A nanobody against the calponin-homology domain of human beta spectrin

The starting design was a nanobody of 118 residues, modelled with all three CDR loops against a largely helical face of its target, the calponin-homology domain of human spectrin beta chain, non-erythrocytic 1. All structures and effects on binding described here were inferred by computation, not observed in experiments.

Target sequence: KSAKDALLLWCQMKTAGYPNVNIHNFTTSWRDGMAFNALIHKHRPDLIDFDKLKKSNAHYNLQNAFNLAEQHLGLTKLLDPEDISVDHPDEKSIITYVVTYYHYFS

Starting nanobody: EVQLVESGGGLVQPGGSLRLSCAASGFILGLWTTSWVRQAPGKGLEWIGRIDIFDDTYYNPSLKSLVTISRDNSKNTLYLQMNSLRAEDTATYYCARTGGLTGALAYWGQGTTVTVSS

In silico complex, binder last:
């Protein structure tokens, strides 16, 4: 069982029941920004009105999550929306950033 | 609770080899950057190296040829292989993990002592 598998399971467990969130990898599952917002909302529902987020608003969703995580949780903005809302976002970059959520919330 | 327990220390002759273990509990070792650090008697702490979540290793340049860090995620255990040991390698060896938001080492084991003597 790899560290990546353990992190993936953690993400899946924390976002269970969130609409428009289906995490099955560390690439395409994160492009629309919903997964990042779901992870933040699960642990800090005061920061995000999740029901108002739209899957079609990828850039807004990504910017919202990265800004809120930095402003309220102190997590460095390691990613830019332009690098994630693409056909083939970089897996290592996403894992590196998501691990900071795991470190903070676990 | 976060715990790190080092083992495998002991008396070894100059030129010998030794493998130290660090058993982790209370967290998944492979999801944190972890380091080996040593302290010779009467001296300050000396960083040996680290292994990150992608299995990449980084070493103190002065020790690079003498040590190898590895991790077995199935056993939640970190290892330090030391070769060609010298008297100056006599020290207490610690494994340590970051505290989360910073890169600072926040969780330490109690250490295991290596004595290199003929």
């Amino acid at each position: 069982k790899s560290a990546k598998d353990a992190l993936l399971l953690w993400c899946q467990m924390k976002t269970a029941g969130y609409p428009n969130v289906n995490i099955h990898n560390f690439t395409t599952s994160w492009r629309d920004g919903m997964a990042f917002n779901a992870l933040i909302h699960k642990h800090r529902p005061d920061l995000i009105d999740f029901d108002k987020l739209k899957k079609s608003n990828a850039h807004y969703n990504l910017q919202n999550a990265f800004n809120l995580a930095e402003q309220h949780l102190g997590l460095t903005k390691l990613l830019d929306p332009e690098d994630i809302s693409v056909d083939h976002p970089d897996e290592k970059s996403i894992i590196t950033y998501v691990v900071t959520y795991y470190h903070y919330f676990s | 609770e976060v715990q790190l327990v080092e083992s495998g220390g002991g008396l070894v002759q100059p030129g010998g080899s030794l493998r130290l273990s660090c058993a982790a509990s209370g967290f998944i070792l492979g999801l944190w950057t972890t380091s080996w650090v040593r302290q010779a008697p009467g001296k300050g702490l000396e960083w040996i190296g680290r292994i990150d979540i992608f299995d990449d290793t980084y070493y103190n340049p002065s020790l690079k040829s003498l040590v190898t860090i590895s991790r077995d995620n199935s056993k939640n255990t970190l290892y330090l292989q030391m070769n060609s040991l010298r008297a100056e390698d006599t020290a207490t060896y610690y494994c340590a993990r970051t505290g989360g938001l910073t890169g600072a080492l926040a969780y330490w084991g109690q250490g295991t002592t290596v004595t290199v003597s003929s």

Residues are numbered sequentially along each chain, without an antibody numbering scheme. In CDR1, Leu31 lay against target Ala3, Leu7 and Tyr102 and made a backbone hydrogen bond to target His103, on which binder Trp32 also rested. In CDR2, Ile53 touched target Val99, Phe54 covered target Lys92 and Ile95, and Asp56 formed a salt bridge with that lysine. Leu101 of CDR3 reached target Leu75.

The first round combined Gly30→Met, Ile53→Phe and Tyr58→Asn in the binder, and the design ranked about level with the start. Where glycine had only grazed target Ala3, methionine lay against both Ser2 and Ala3. Phenylalanine kept target Val99 and added Ala3, Lys4, Leu7 and Ile95, while position 58 made no lasting contact in either form. The wider coverage brought no net advantage, and the start remained the current lead.

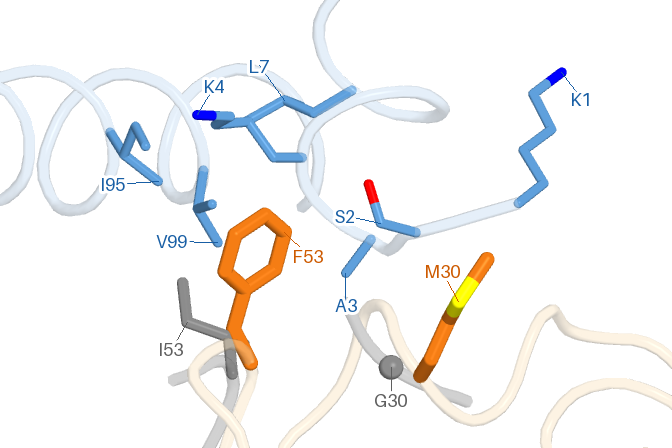
Ile53→Phe and Gly30→Met, with old side chains in gray and new ones in orange, beside target residues in blue, including Ser2, Ala3, Leu7 and Val99. Each close-up shows one of several predicted models, with close polar atoms joined by dashes; some don't hold up in repeat predictions, and the text doesn't count them.

Gly30→Asp, Trp32→Tyr and Phe54→Trp together left binding about as likely, by the model, and were not kept. Aspartate hydrogen-bonded to target Ser2, tyrosine touched target Tyr102 as well as His103, and tryptophan took over the contacts with target Lys92 and Ile95. Binder Ile53 lost target Val99. Both aromatic sites appeared to accept a different ring.

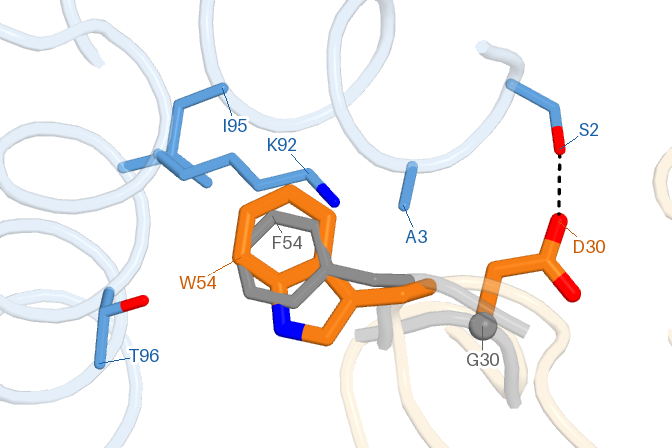
Phe54→Trp and Gly30→Asp with target Ser2, Ala3, Lys92, Ile95 and Thr96.

Leu31→Phe, alone in CDR1, was computed to be unfavorable. The ring retained leucine's partners and the backbone hydrogen bond and added target Ala6, but binder Ile53 came away from target Val99. The bulkier side chain may have fitted at the expense of the neighboring loop.

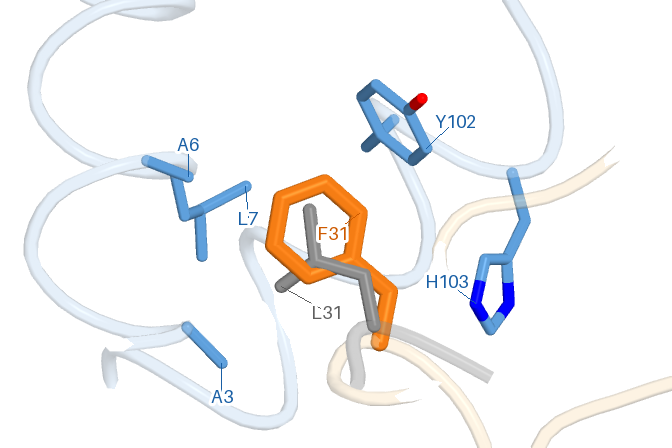
Leu31→Phe among target Ala3, Ala6, Leu7, Tyr102 and His103.

In CDR3, Gly100→Leu made little difference to the ranking and was set aside. Glycine had no regular partner, whereas leucine reached target Val99 and His103. Elsewhere, binder Asp55 gained a salt bridge to target Lys1 and binder Ile53 lost Val99, so gains and losses may have offset each other.

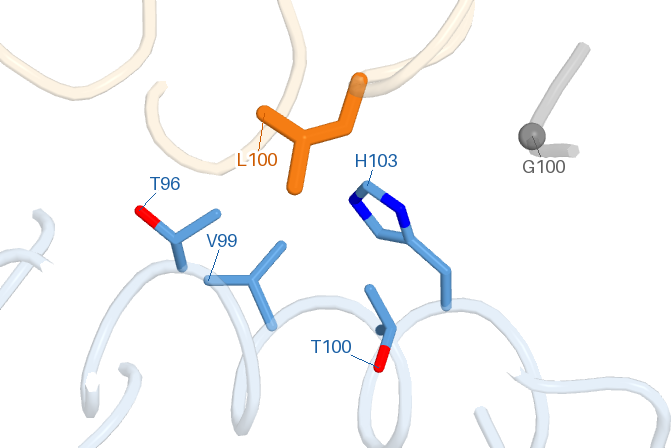
Gly100→Leu near target Thr96, Val99, Thr100 and His103, with the old binder superimposed on the new pose.

Trp32→Phe was computed to be roughly neutral, leaving the current lead in place. The smaller ring kept target His103 and added Tyr102, and binder Leu101 gained a backbone hydrogen bond to the same histidine. A single aromatic ring seemed sufficient here.

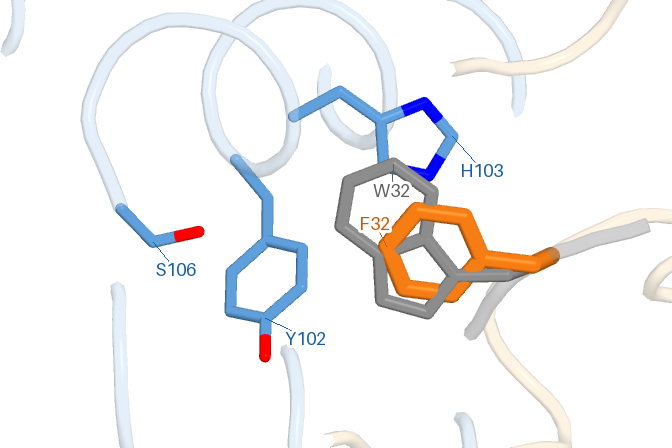
Trp32→Phe beside target Tyr102, His103 and Ser106.

When Trp32→Phe was joined by Phe54→Leu and Thr102→Ser, the design ranked far lower. It could not be placed reliably on the target. Since the first mutation had been tolerated alone and binder Thr102 had no stable contact, suspicion fell on the loss of the ring over target Lys92 and Ile95, although this round did not isolate it.

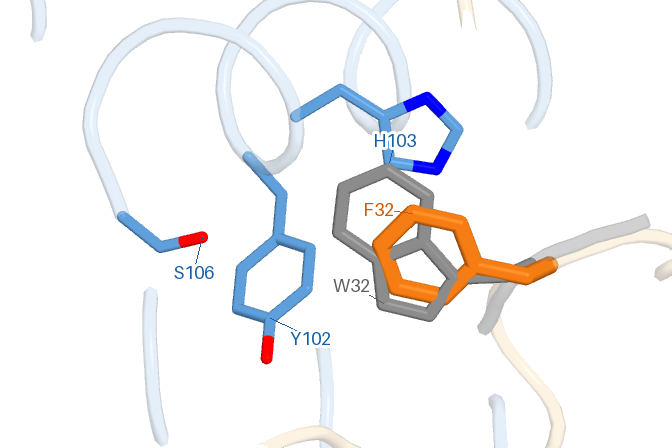
The Trp32→Phe site of this variant, with target Tyr102, His103 and Ser106.

The combination of Trp32→Phe, Ile53→Phe and Asp56→Gly was far less likely to bind, by the model. No dependable arrangement of the complex emerged. Both phenylalanines had appeared separately in neutral variants, which suggested a cost from removing the salt bridge to target Lys92 or loosening CDR2 with glycine. The mutations might also have been incompatible with one another.

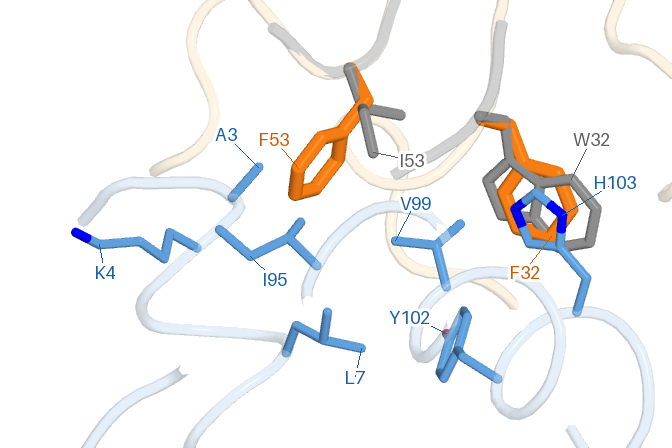
Ile53→Phe and Trp32→Phe with target residues including Leu7, Ile95, Val99, Tyr102 and His103.

Gly30→Met, Ile53→Phe and Gly99→Asp together ranked higher, and this design became the current lead. As in the first round, methionine met target Ser2 and Ala3, phenylalanine spread beyond target Val99, and binder Leu31 gained target Ala6. That earlier variant had lacked Asp99 and carried Asn58, so the comparison pointed toward the CDR3 aspartate without proving its role. Neither glycine nor aspartate at 99 held a target contact, leaving the gain unexplained by the interface.

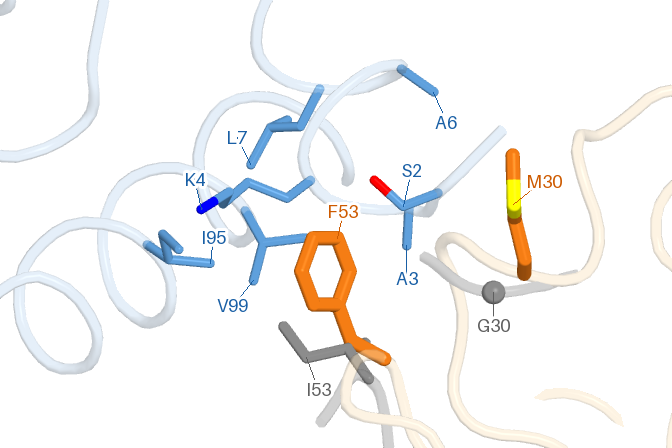
Ile53→Phe and Gly30→Met against target Ser2, Ala3, Lys4, Ala6, Leu7, Ile95 and Val99.

On this background, Asp55→Gly ranked about the same and was not carried forward. Neither residue engaged the target consistently, and this CDR2 carboxylate appeared dispensable.

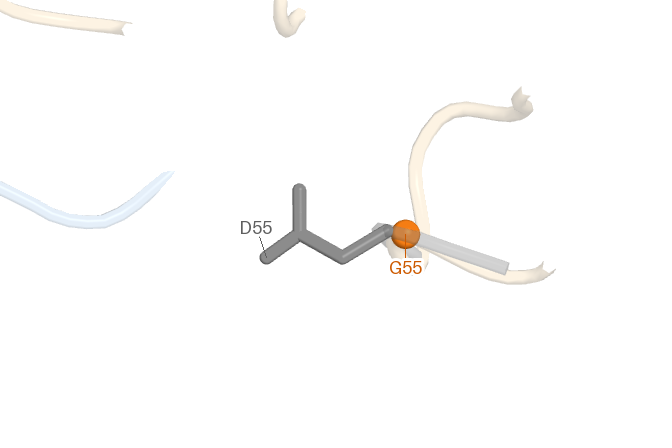
Asp55→Gly, with no target residue near enough to be drawn.

Met30→Gly, Trp32→Phe and Phe54→Asp were computed to be strongly unfavorable as a set. The model found no convincing placement for the binder. The mutations removed the side chain lying on target Ser2 and Ala3 and replaced the ring over target Lys92 and Ile95 with a short, charged group. Lost nonpolar surface was a plausible cause, though no single mutation could be blamed.

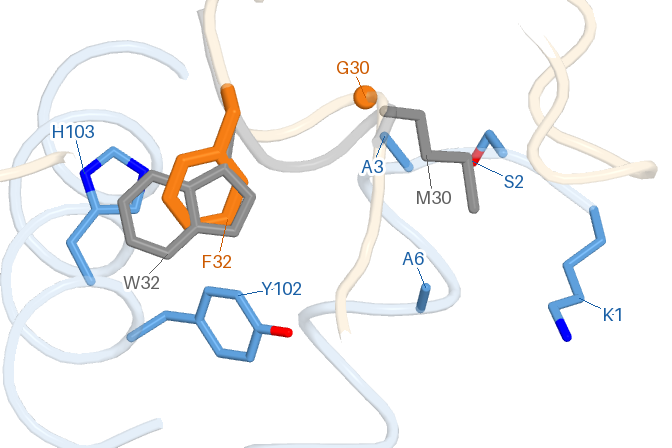
Trp32→Phe and Met30→Gly with target Lys1, Ser2, Ala3, Ala6, Tyr102 and His103.

With Met30→Glu alone, the design ranked lower. Glutamate held target Ala3 but lost Ser2, and a new hydrogen bond from framework Asn73 to the backbone of target Lys1 did not make up the difference. A carboxylate is costly to withdraw from water and probably suited this patch less well than methionine.

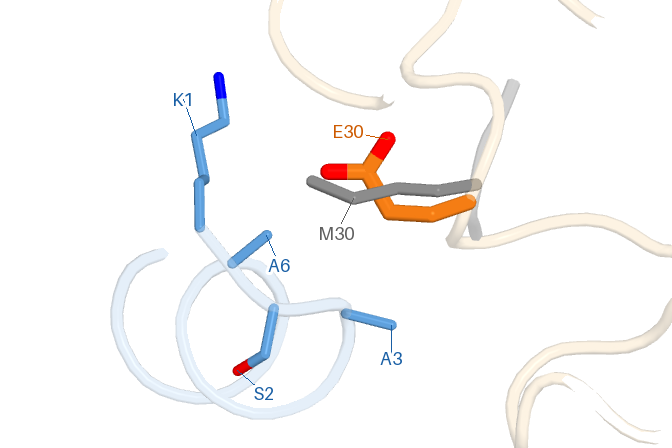
Met30→Glu beside target Lys1, Ser2, Ala3 and Ala6.

The reversion Phe53→Ile made binding more likely, by the model, and was adopted into the current lead. Isoleucine gave up target Ala3, Lys4, Leu7 and Ile95, retaining only Val99. The contacts alone did not explain the improvement. Perhaps the ring had crowded the helical surface, where a compact branched side chain sat more easily.

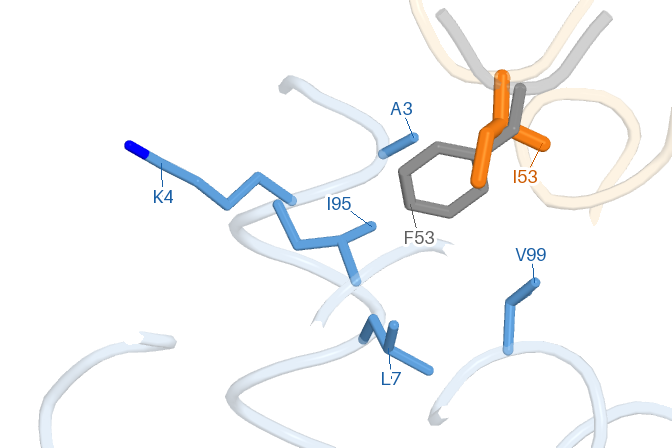
Phe53→Ile with target Ala3, Lys4, Leu7, Ile95 and Val99.

Ile53→Leu left the ranking essentially unchanged, so isoleucine stayed. Leucine touched target Ala3 in addition to Val99, and the site seemed indifferent to where an aliphatic side chain of this size branched.

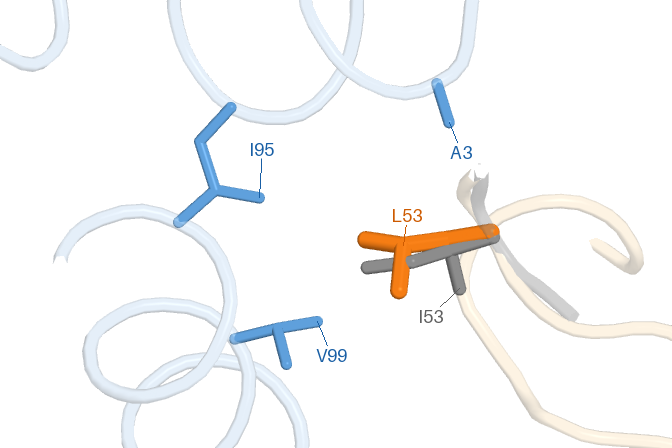
Ile53→Leu near target Ala3, Ile95 and Val99.

Met30→Leu was computed to be neither favorable nor unfavorable, and methionine was retained. Leucine preserved the contacts with target Ser2 and Ala3 but missed Lys1, which methionine reached in the current lead. Either nonpolar side chain apparently served.

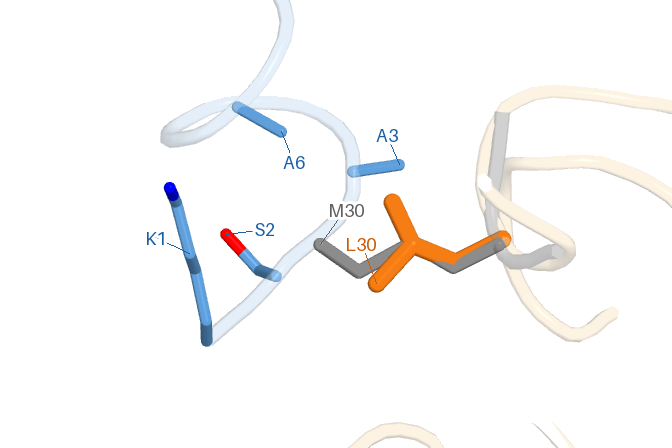
Met30→Leu alongside target Lys1, Ser2, Ala3 and Ala6.

The single mutation Phe54→Gln ranked far lower. With a polar amide replacing the ring on target Lys92 and Ile95, the binder no longer had a well-defined position. This round isolated position 54: an aromatic face probably suited the isoleucine and the hydrocarbon stem of the lysine. That reading also fitted the tolerated tryptophan variant and the poor showing of those containing leucine or aspartate.

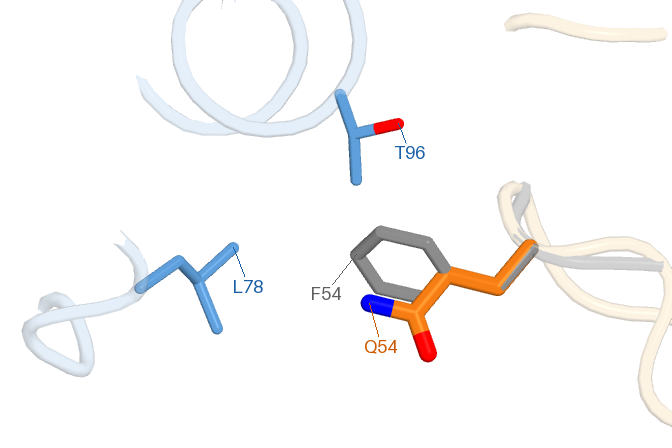
Phe54→Gln with target Leu78 and Thr96, the old binder overlaid on the new pose.

Changing CDR1 by Met30→Gln, Leu31→Thr and Trp32→Asn made the design much less likely to bind, by the model. The old side chains had covered the target's N-terminal residues along with its Tyr102 and His103, and their polar replacements yielded no trustworthy complex. The loop's hydrophobic character seemed important, although the individual contributions could not be separated.

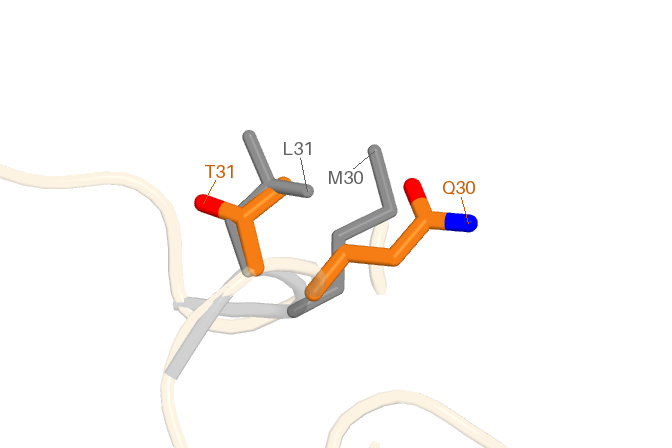
Leu31→Thr and Met30→Gln, with the old binder overlaid on the new pose and no target residue close enough to draw.

Leu101→Gln ranked slightly higher and entered the current lead. Leucine, by then resting on target Leu78, gave way to a glutamine lying against target Tyr104. An amide can sit on an aromatic ring while remaining partly hydrated, which may have suited this CDR3 position, but so small a gain supported only a tentative explanation.

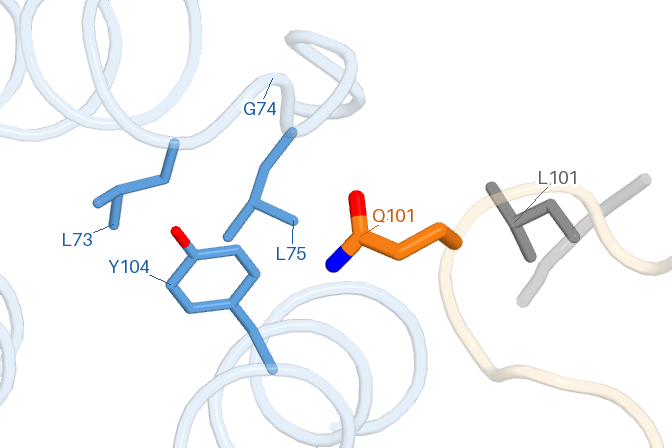
Leu101→Gln with target Leu73, Gly74, Leu75 and Tyr104, the old binder superimposed on the new pose.

The best design overall carried Gly30→Met, Gly99→Asp and Leu101→Gln. It ranked far higher than the start, and its interface was predicted with moderate confidence.

Final nanobody: EVQLVESGGGLVQPGGSLRLSCAASGFILMLWTTSWVRQAPGKGLEWIGRIDIFDDTYYNPSLKSLVTISRDNSKNTLYLQMNSLRAEDTATYYCARTDGQTGALAYWGQGTTVTVSS

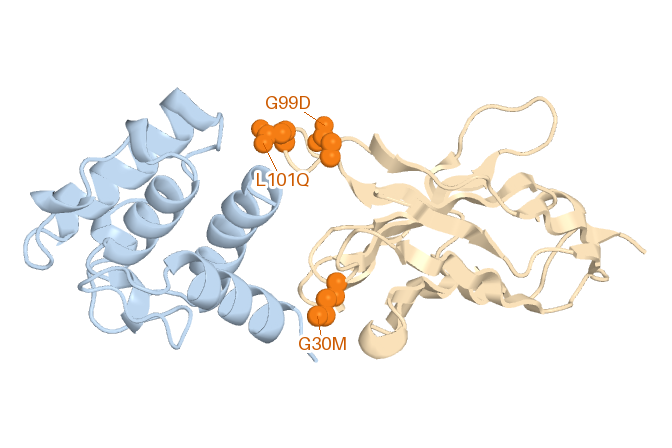
The whole final complex, with the target in pale blue, the binder in pale orange and side chains that differ from the start as orange spheres.

Against this target, the predictions favored a hydrophobic CDR1: methionine or leucine at 30 on the target's N-terminus, leucine at 31 among target Ala3, Ala6, Leu7 and Tyr102, and an aromatic ring at 32 beside target Tyr102 and His103. In CDR2 they favored isoleucine or leucine at 53 on target Val99 and, most clearly, an aromatic residue at 54 over target Lys92 and Ile95, probably supported by the salt bridge from binder Asp56. In CDR3 they leaned toward aspartate at 99, for reasons the contacts did not reveal, and slightly toward glutamine at 101. They disfavored phenylalanine at binder positions 31 and 53, glutamate at 30, a polar stretch across 30 to 32, and loss of the ring at 54. Touching more of the target did not by itself improve predicted binding.